# Reshaping a minibinder's interface with septicolysin

The target is septicolysin from Debaryomycetaceae, possibly a single domain of it. The site is almost entirely helical and mixes charged side chains with nonpolar ones. The binder is a helical miniprotein of 86 residues.

Target sequence: MKLAEALRIRKDYLSRLRQLESRINDNCSVQEGDEPAENPNELIEQYMSLSSELSNLICNINLSNTQIKFLFGNHEEPKSMTQALAERDQYIRNIEVIRNTTKKGVIKRDMYSRSEIKFVSTVKVKDYQHLLDKLAQQLRILDTKIQEQNWLSDLITEVT

Starting binder: GLTESEVYDMVSNEEVTEFLDLLNAVAFAHKDGDYDGAKEAVEDVTEEEFDKMVLMYRYFYSDSPILSKQFALLVKYYEKVQEEKQ

Structure prediction before any mutation:
Amino acid sequence: MKLAEALRIRKDYLSRLRQLESRINDNCSVQEGDEPAENPNELIEQYMSLSSELSNLICNINLSNTQIKFLFGNHEEPKSMTQALAERDQYIRNIEVIRNTTKKGVIKRDMYSRSEIKFVSTVKVKDYQHLLDKLAQQLRILDTKIQEQNWLSDLITEVT
Amino acid sequence: GLTESEVYDMVSNEEVTEFLDLLNAVAFAHKDGDYDGAKEAVEDVTEEEFDKMVLMYRYFYSDSPILSKQFALLVKYYEKVQEEKQ
Repeated sequence: MKLAEALRIRKDYLSRLRQLESRINDNCSVQEGDEPAENPNELIEQYMSLSSELSNLICNINLSNTQIKFLFGNHEEPKSMTQALAERDQYIRNIEVIRNTTKKGVIKRDMYSRSEIKFVSTVKVKDYQHLLDKLAQQLRILDTKIQEQNWLSDLITEVT
Repeated sequence: GLTESEVYDMVSNEEVTEFLDLLNAVAFAHKDGDYDGAKEAVEDVTEEEFDKMVLMYRYFYSDSPILSKQFALLVKYYEKVQEEKQ
């Protein structure tokens, strides 16, 4: 199966486990004289079986992320999907901090510029706006390559 | 139009993840011939959510032939579901 397909199945397993948990909770106690609509012991067995399958899938996804290599960003050689995902998160963090800095720099200048005590920007807002546009473009290119690679790569399974 | 950084201010990382998950769900259902499953995947998508997906696709993913095919499938099933709700 493709890595993108495995990621979808993992989300499905998590959703089904949440639904089983809710069904178990609804059947753990009943009004005196009634019986539960479903046998909670059977639901628990189903939950544990699916939980084991999810653990195997997570292991295979993590294995695949470390072994799948492709070119992205400014790297001269193929790097792992794990590295690509980490760099995507780095772009997201850097964009957030710079955008927040730009917003606070503009607000402070507008609020205090009318007094005899002047505030000045320690950074040029225009330069940070250009950096934000560049970083956002680089993030989109990287994220697009990650999503494409999820469809191009087969899930690698450990024989256990 | 909008810059990529301006679009990033309009959508969250969670919304991007949900969009990409939905693209995958529709694409797999369609590939497997599960056309009712593909329609079910988009059945609860609101108009507001769909408009954000169009925005994300246009500014982030439209240069990818693979993702363009998947988005065309998503739009096809979304429109089909909306027509059936009338």

All structures and changes in binding described here come from computation, not experiment. Each trial makes replacements in the current lead, the best binder so far, and is compared with it.

## The binder's second and fourth helices and their neighbours

Trial 1 combines p.Val16Gln, p.Phe60Ile and p.Tyr61Lys. Binder Val16 grazes target Asp143, Phe60 rests on target Arg140 with a backbone hydrogen bond to Thr144, and Tyr61 hydrogen-bonds to target Asp143 and lies against Thr144. Predicted binding is about level with the current lead, which stays. Gln16 and Ile60 only skim the target, and Lys61 has no stable partner. New contacts from the binder's first helix may offset the losses.

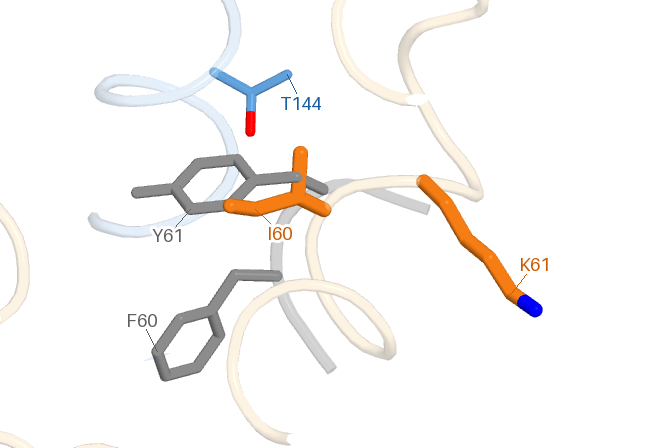
Replacements p.Phe60Ile and p.Tyr61Lys near target Thr144, with the old binder laid onto the new pose, old side chains gray, new ones orange and target residues blue. The close-ups each come from a single predicted structure, whose polar contacts are dashed; only those that persist from model to model count as bonds in the text.

Trial 2 pairs p.Ala25Lys with p.Gln70Glu, whose original residues lie against target Arg8 and Trp151, respectively. Per the model, the pair probably lowers affinity, and it is dropped. The variant cannot be placed reliably on the target. Lysine may be repelled by Arg8, or glutamate may be costly to bury beside the tryptophan ring.

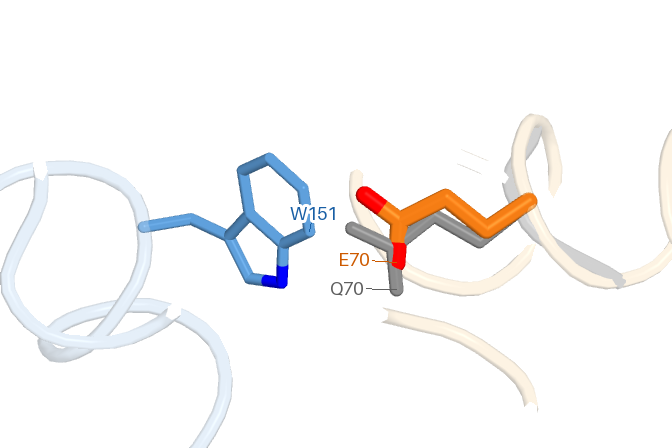
Replacement p.Gln70Glu beside target Trp151, overlaid on the earlier design's pose.

Trial 3 makes p.Glu4Arg and p.Phe28Tyr. Binder Glu4 sits against target Ala136 and Gln137, hydrogen-bonding to the latter's backbone, while Phe28 touches target Ala4, Glu5 and Trp151. The modelled variant may be about as potent a binder as the current lead, which remains. Arg4 retains only Gln137, and Tyr28 adds target Lys2 to its old partners. Gains and losses elsewhere seem to balance.

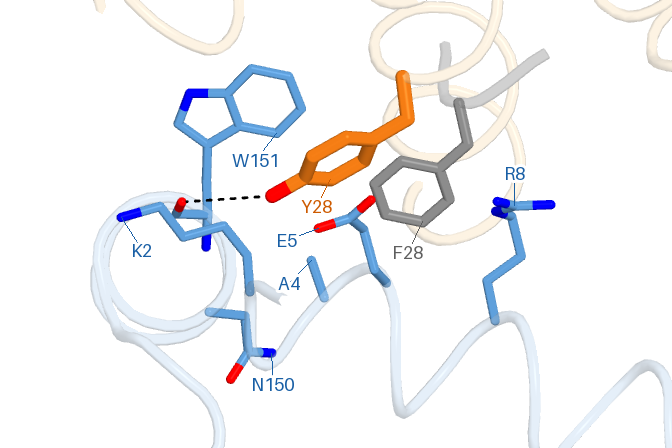
Replacement p.Phe28Tyr among target Lys2, Ala4, Glu5, Arg8 and Trp151.

Trial 4 brings together p.Tyr8Lys, p.Phe28Asp and p.Phe60Leu. Binder Tyr8 covers target Ala136 and Leu139, Phe28 lies by target Ala4, Glu5 and Trp151, and Phe60 meets target Arg140 and Thr144. Predicted binding falls, so the set is discarded. No dependable pose emerges. Trading rings for charges against nonpolar surfaces is a plausible cause, especially with aspartate near target Glu5, but no replacement can be singled out.

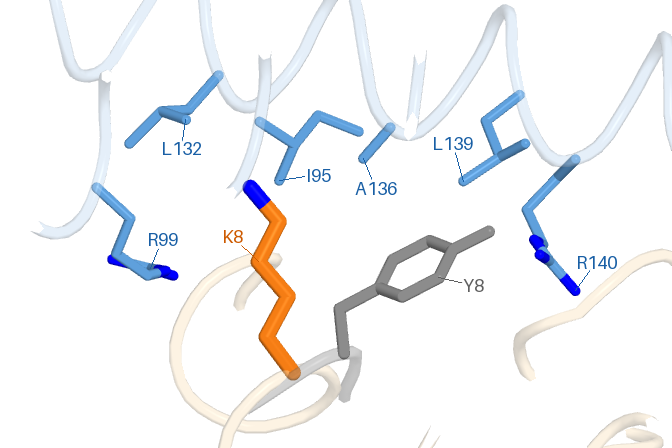
Replacement p.Tyr8Lys near target Ala136, Leu139 and Arg140, overlaid on the earlier design's pose.

Trial 5 tests p.Leu20Ile and p.Ala25Leu, where the binder touches target Gln147 and Arg8, respectively. Per the model, these probably leave affinity much as it is, and neither is kept. Both new residues hold the same partners, although binder Asn24 loses target Trp151. Position 25 evidently has room for leucine, which may lie along the arginine's hydrocarbon stem.

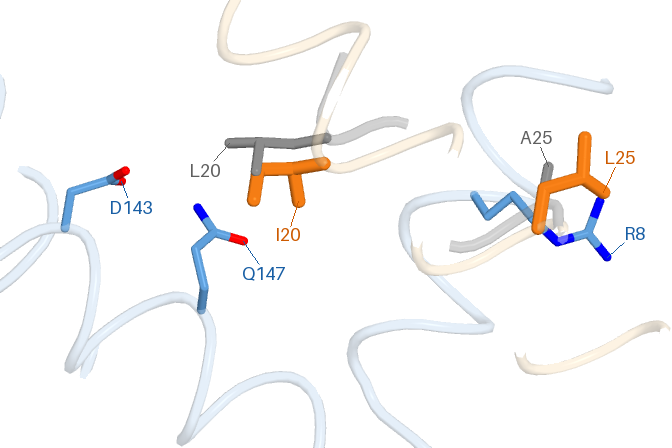
Replacements p.Leu20Ile and p.Ala25Leu with target Arg8, Asp143 and Gln147.

Trial 6 joins p.Ala25Gln to p.Phe28Tyr, changing the binder's contact with target Arg8 and its ring beside target Ala4, Glu5 and Trp151. The pair may make binding less potent, the prediction suggests, and is set aside. The pose is uncertain. Since Tyr28 is tolerated in trial 3, suspicion falls on Gln25 or the combination. Position 25 may prefer nonpolar side chains, which would fit the lysine and leucine results.

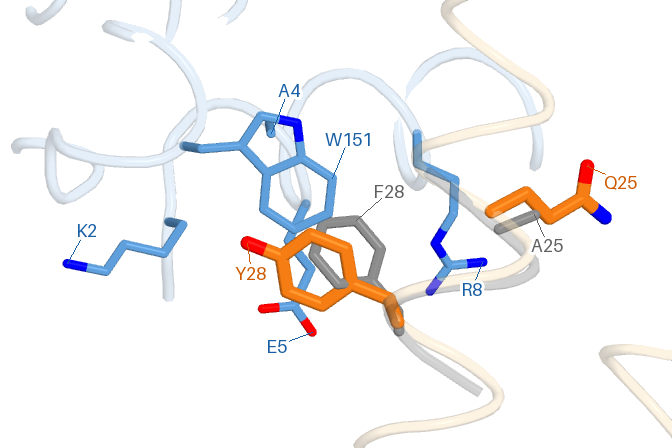
Replacements p.Phe28Tyr and p.Ala25Gln near target Lys2, Ala4, Glu5, Arg8 and Trp151.

Trial 7 introduces p.Glu4Gln, p.Phe28Val and p.Phe60Glu. The original residues meet target Ala136 and Gln137, the target's Trp151 patch, and target Arg140 and Thr144, in that order. Computed binding is roughly flat, and the current lead stands. Gln4 hydrogen-bonds to Gln137, Val28 touches target Glu5, Arg8 and Trp151, and Glu60 forms a salt bridge with Arg140. Binder Tyr8 loses target Leu139, so new polar contacts may merely compensate for lost packing.

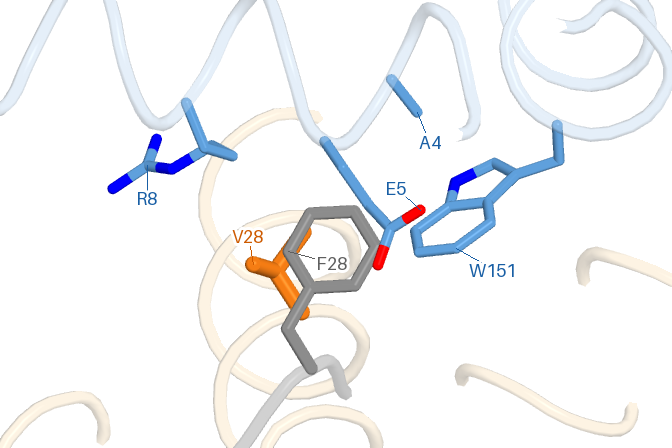
Replacement p.Phe28Val with target Ala4, Glu5, Arg8 and Trp151.

## The binder's first helix and the loop before its fifth

Trial 8 makes only p.Asp9Glu, at a residue that forms a salt bridge with target Arg99. Per the model, it probably does not alter affinity, and it is not retained. Glu9 preserves the bridge and adds packing against the arginine, so the extra methylene seems to fit without benefit.

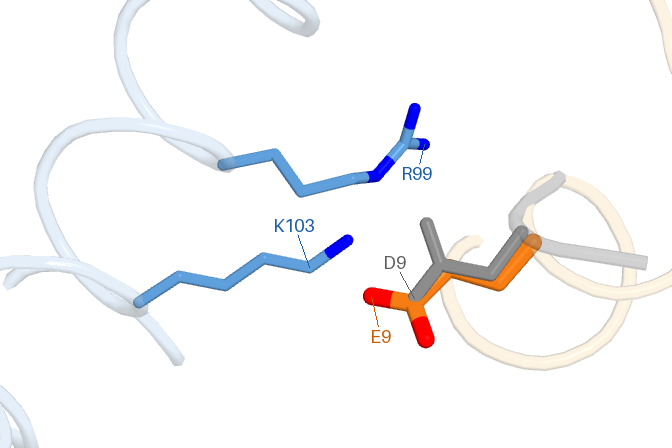
Replacement p.Asp9Glu near target Arg99 and Lys103.

Trial 9 combines p.Asn13Tyr, p.Phe60Glu and p.Ser64Leu. Binder Asn13 touches target Ile92, Phe60 meets target Arg140 and Thr144, and the loop residue Ser64 hydrogen-bonds to target Glu148. The modelled variant may bind less potently than the current lead and is dropped. Its placement is unreliable. Glu60 is tolerated in trial 7, so crowding by Tyr13 or loss of the serine's hydroxyl is a likelier explanation.

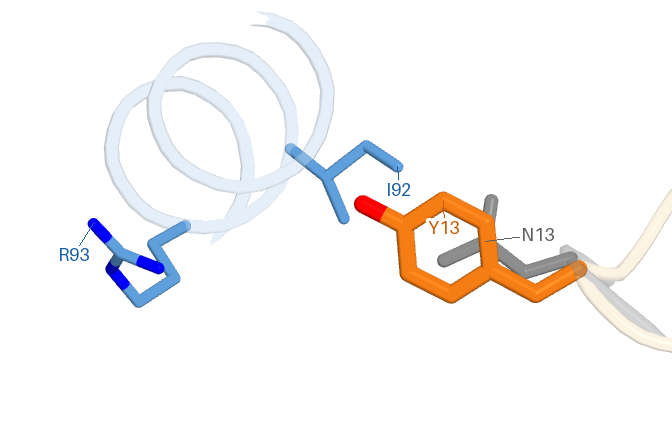
Replacement p.Asn13Tyr near target Ile92 and Arg93, overlaid on the earlier design's pose.

Trial 10 makes p.Asp9Glu, p.Val16Tyr and p.Ile66Asn. Binder Asp9 pairs with target Arg99, Val16 brushes target Asp143, and Ile66 nestles against target Glu148, Trp151 and Leu152. Predicted binding drops, and the current lead is unchanged. No trustworthy pose is found. Glu9 alone is neutral, which points to the bulk of Tyr16 or to polar Asn66 facing a largely nonpolar patch.

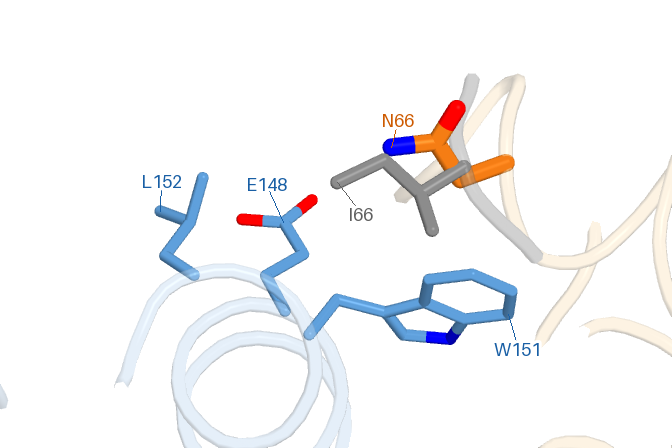
Replacement p.Ile66Asn beside target Glu148, Trp151 and Leu152.

Trial 11 applies p.Asp9Gly to the binder's partner for target Arg99. Per the model, affinity is probably unaffected, and the current lead stays. Gly9 hardly reaches the arginine and cannot form a salt bridge. The bridge therefore seems to contribute little, as is common when water competes for both charges.

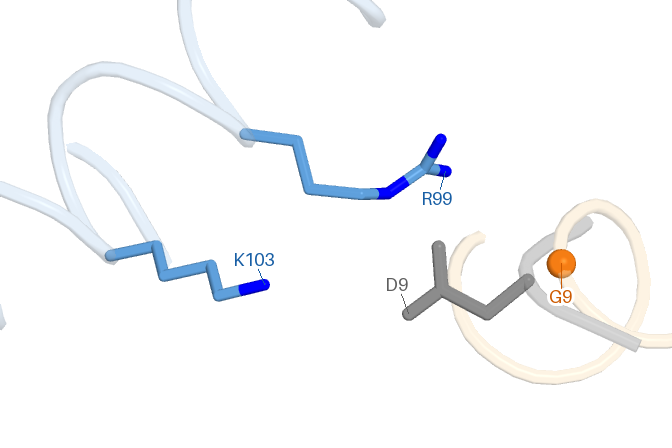
Replacement p.Asp9Gly near target Arg99 and Lys103.

Trial 12 pairs p.Glu4Ile with p.Asp9Ala. Binder Glu4 contacts target Ala136 and Gln137, and Asp9 bridges to target Arg99. The pair may render the binder more potent, by prediction, and this variant becomes the current lead. Ile4 gives up the hydrogen bond but packs against Ala136, Gln137 and now target Arg140, while Ala9 only grazes Arg99. Since position 9 has seemed indifferent, the isoleucine's nonpolar packing is the likelier source, though the pair is not separated.

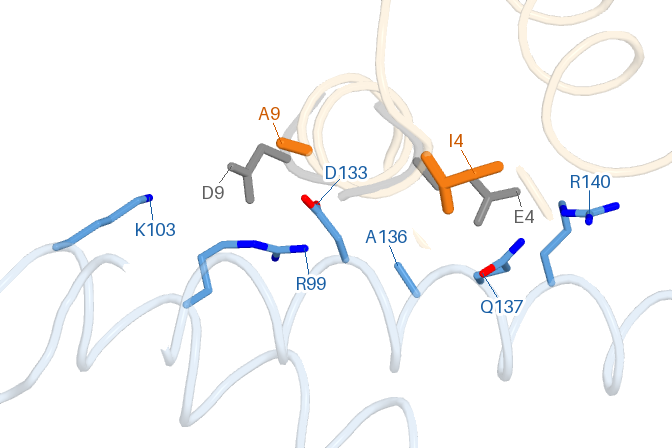
Replacements p.Glu4Ile and p.Asp9Ala with target Arg99, Ala136, Gln137 and Arg140.

Trial 13 makes p.Ile4Ala, at the residue now touching target Ala136, Gln137 and Arg140. Predicted binding goes down, so Ile4 stays. Ala4 merely skims Gln137, and binder Asp63 loses a salt bridge with Arg140. This suggests that the position rewards nonpolar bulk, beyond simply being rid of glutamate's charge.

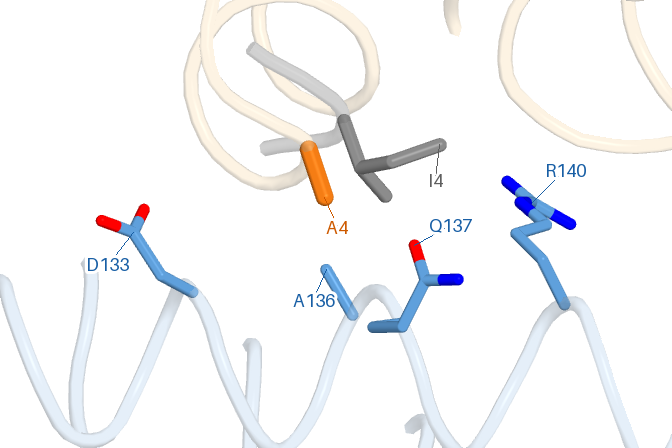
Replacement p.Ile4Ala near target Asp133, Ala136, Gln137 and Arg140.

## Around target Arg140 and Trp151

Trial 14 tests p.Tyr59Gln, at a residue with only a marginal contact to target Arg140. Per the model, it probably lowers affinity, and it is discarded. Gln59 is just as marginal, so its own contacts do not explain the result. Binder Ile4 loses Arg140 and Ser64 loses packing against target Glu148, hinting that the tyrosine helps position other parts of the binder.

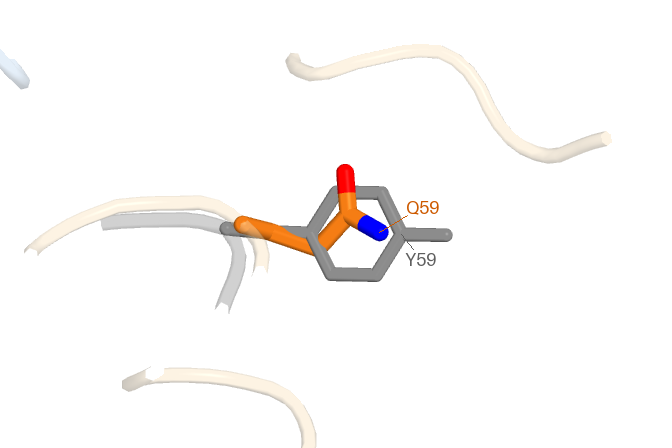
Replacement p.Tyr59Gln, with no target residue close enough to be drawn.

Trial 15 makes p.Phe60Leu alone. Binder Phe60 rests on target Arg140 and has a backbone hydrogen bond to target Thr144. The variant is predicted to be far more potent at binding and becomes the current lead. Leu60 keeps those contacts and adds a backbone hydrogen bond to Arg140, while binder Tyr8 also packs against that arginine. Leucine's shape may let the helix seat more closely, which isoleucine, branched nearer the backbone, does not achieve in trial 1. Its companions in trial 4 probably mask the benefit.

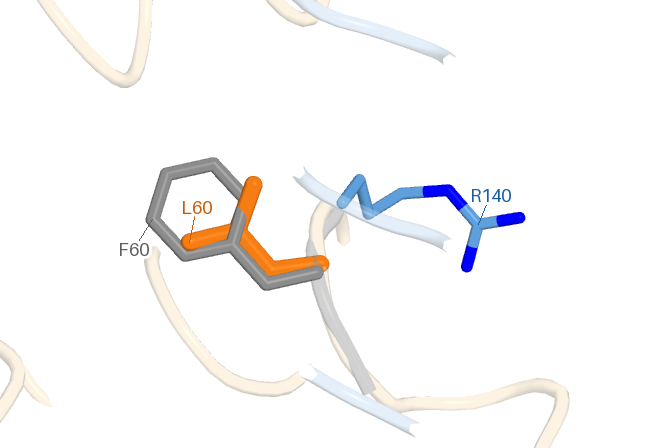
Replacement p.Phe60Leu against target Arg140.

Trial 16 combines p.Thr3Ser, p.Tyr8Gly and p.Ile66Phe. Binder Thr3 brushes target Asp133, Tyr8 spans target Ala136, Leu139 and Arg140, and Ile66 meets target Glu148, Trp151 and Leu152. Predicted binding falls sharply, and none is kept. The variant has no reliable pose. Glycine removes a broad packing surface and tends to destabilize helices, while phenylalanine may crowd the isoleucine's niche; either could be responsible.

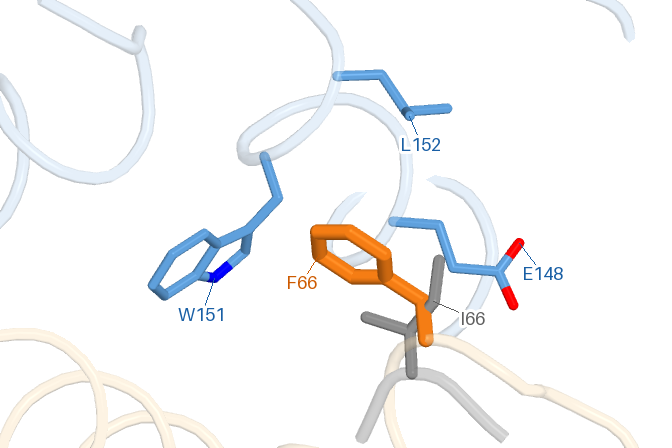
Replacement p.Ile66Phe beside target Glu148, Trp151 and Leu152.

Trial 17 makes p.Leu20Ala, p.Phe28Met and p.Lys80Leu. Binder Leu20 touches target Gln147, Phe28 contacts target Lys2, Ala4, Glu5 and Trp151, and Lys80 has no stable target partner. Per the model, the set probably boosts affinity, and it becomes the current lead. Ala20 still meets Gln147, Met28 keeps Lys2 and Trp151, and Leu80 remains off the interface. Binder Leu67 gains target Thr144. Smaller or more flexible side chains may let the surfaces settle together, but the credit cannot be divided.

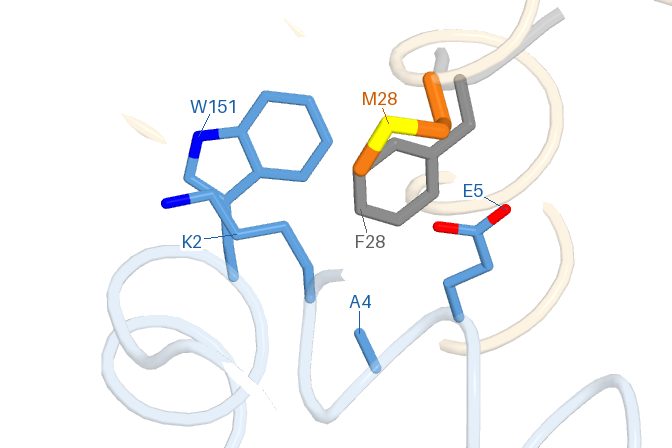
Replacement p.Phe28Met with target Lys2, Ala4, Glu5 and Trp151.

## The whole interface

The best design overall comes from trial 17 and carries p.Glu4Ile, p.Asp9Ala, p.Leu20Ala, p.Phe28Met, p.Phe60Leu and p.Lys80Leu. Its interface is modelled confidently, and it is predicted to bind far better than the starting binder.

Final binder: GLTISEVYAMVSNEEVTEFADLLNAVAMAHKDGDYDGAKEAVEDVTEEEFDKMVLMYRYLYSDSPILSKQFALLVKYYELVQEEKQ

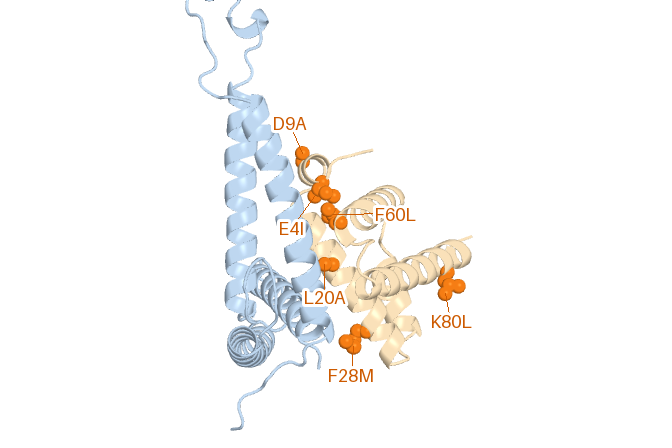
The whole final complex, with the target pale blue, the binder pale orange and side chains that differ from the start as orange spheres.

The predictions favor close packing around target Arg140 and Trp151. Near Arg140, the clearest preferences are leucine at binder position 60 and a sizeable nonpolar residue, isoleucine, at position 4. They also support keeping binder Tyr59 and, less directly, Tyr8 over target Ala136 and Leu139. At Trp151, they favor retaining binder Ile66 and Gln70, with an uncharged residue such as methionine at 28. Between these patches, alanine suffices at binder position 20, and Ser64 supplies a hydrogen bond to target Glu148.

The salt bridge to target Arg99 appears dispensable. On the evidence of combined replacements only, the predictions advise against lysine or glycine at binder position 8, long polar side chains at 25, aspartate at 28, glutamate at 70, and polar or bulkier substitutes for Ile66.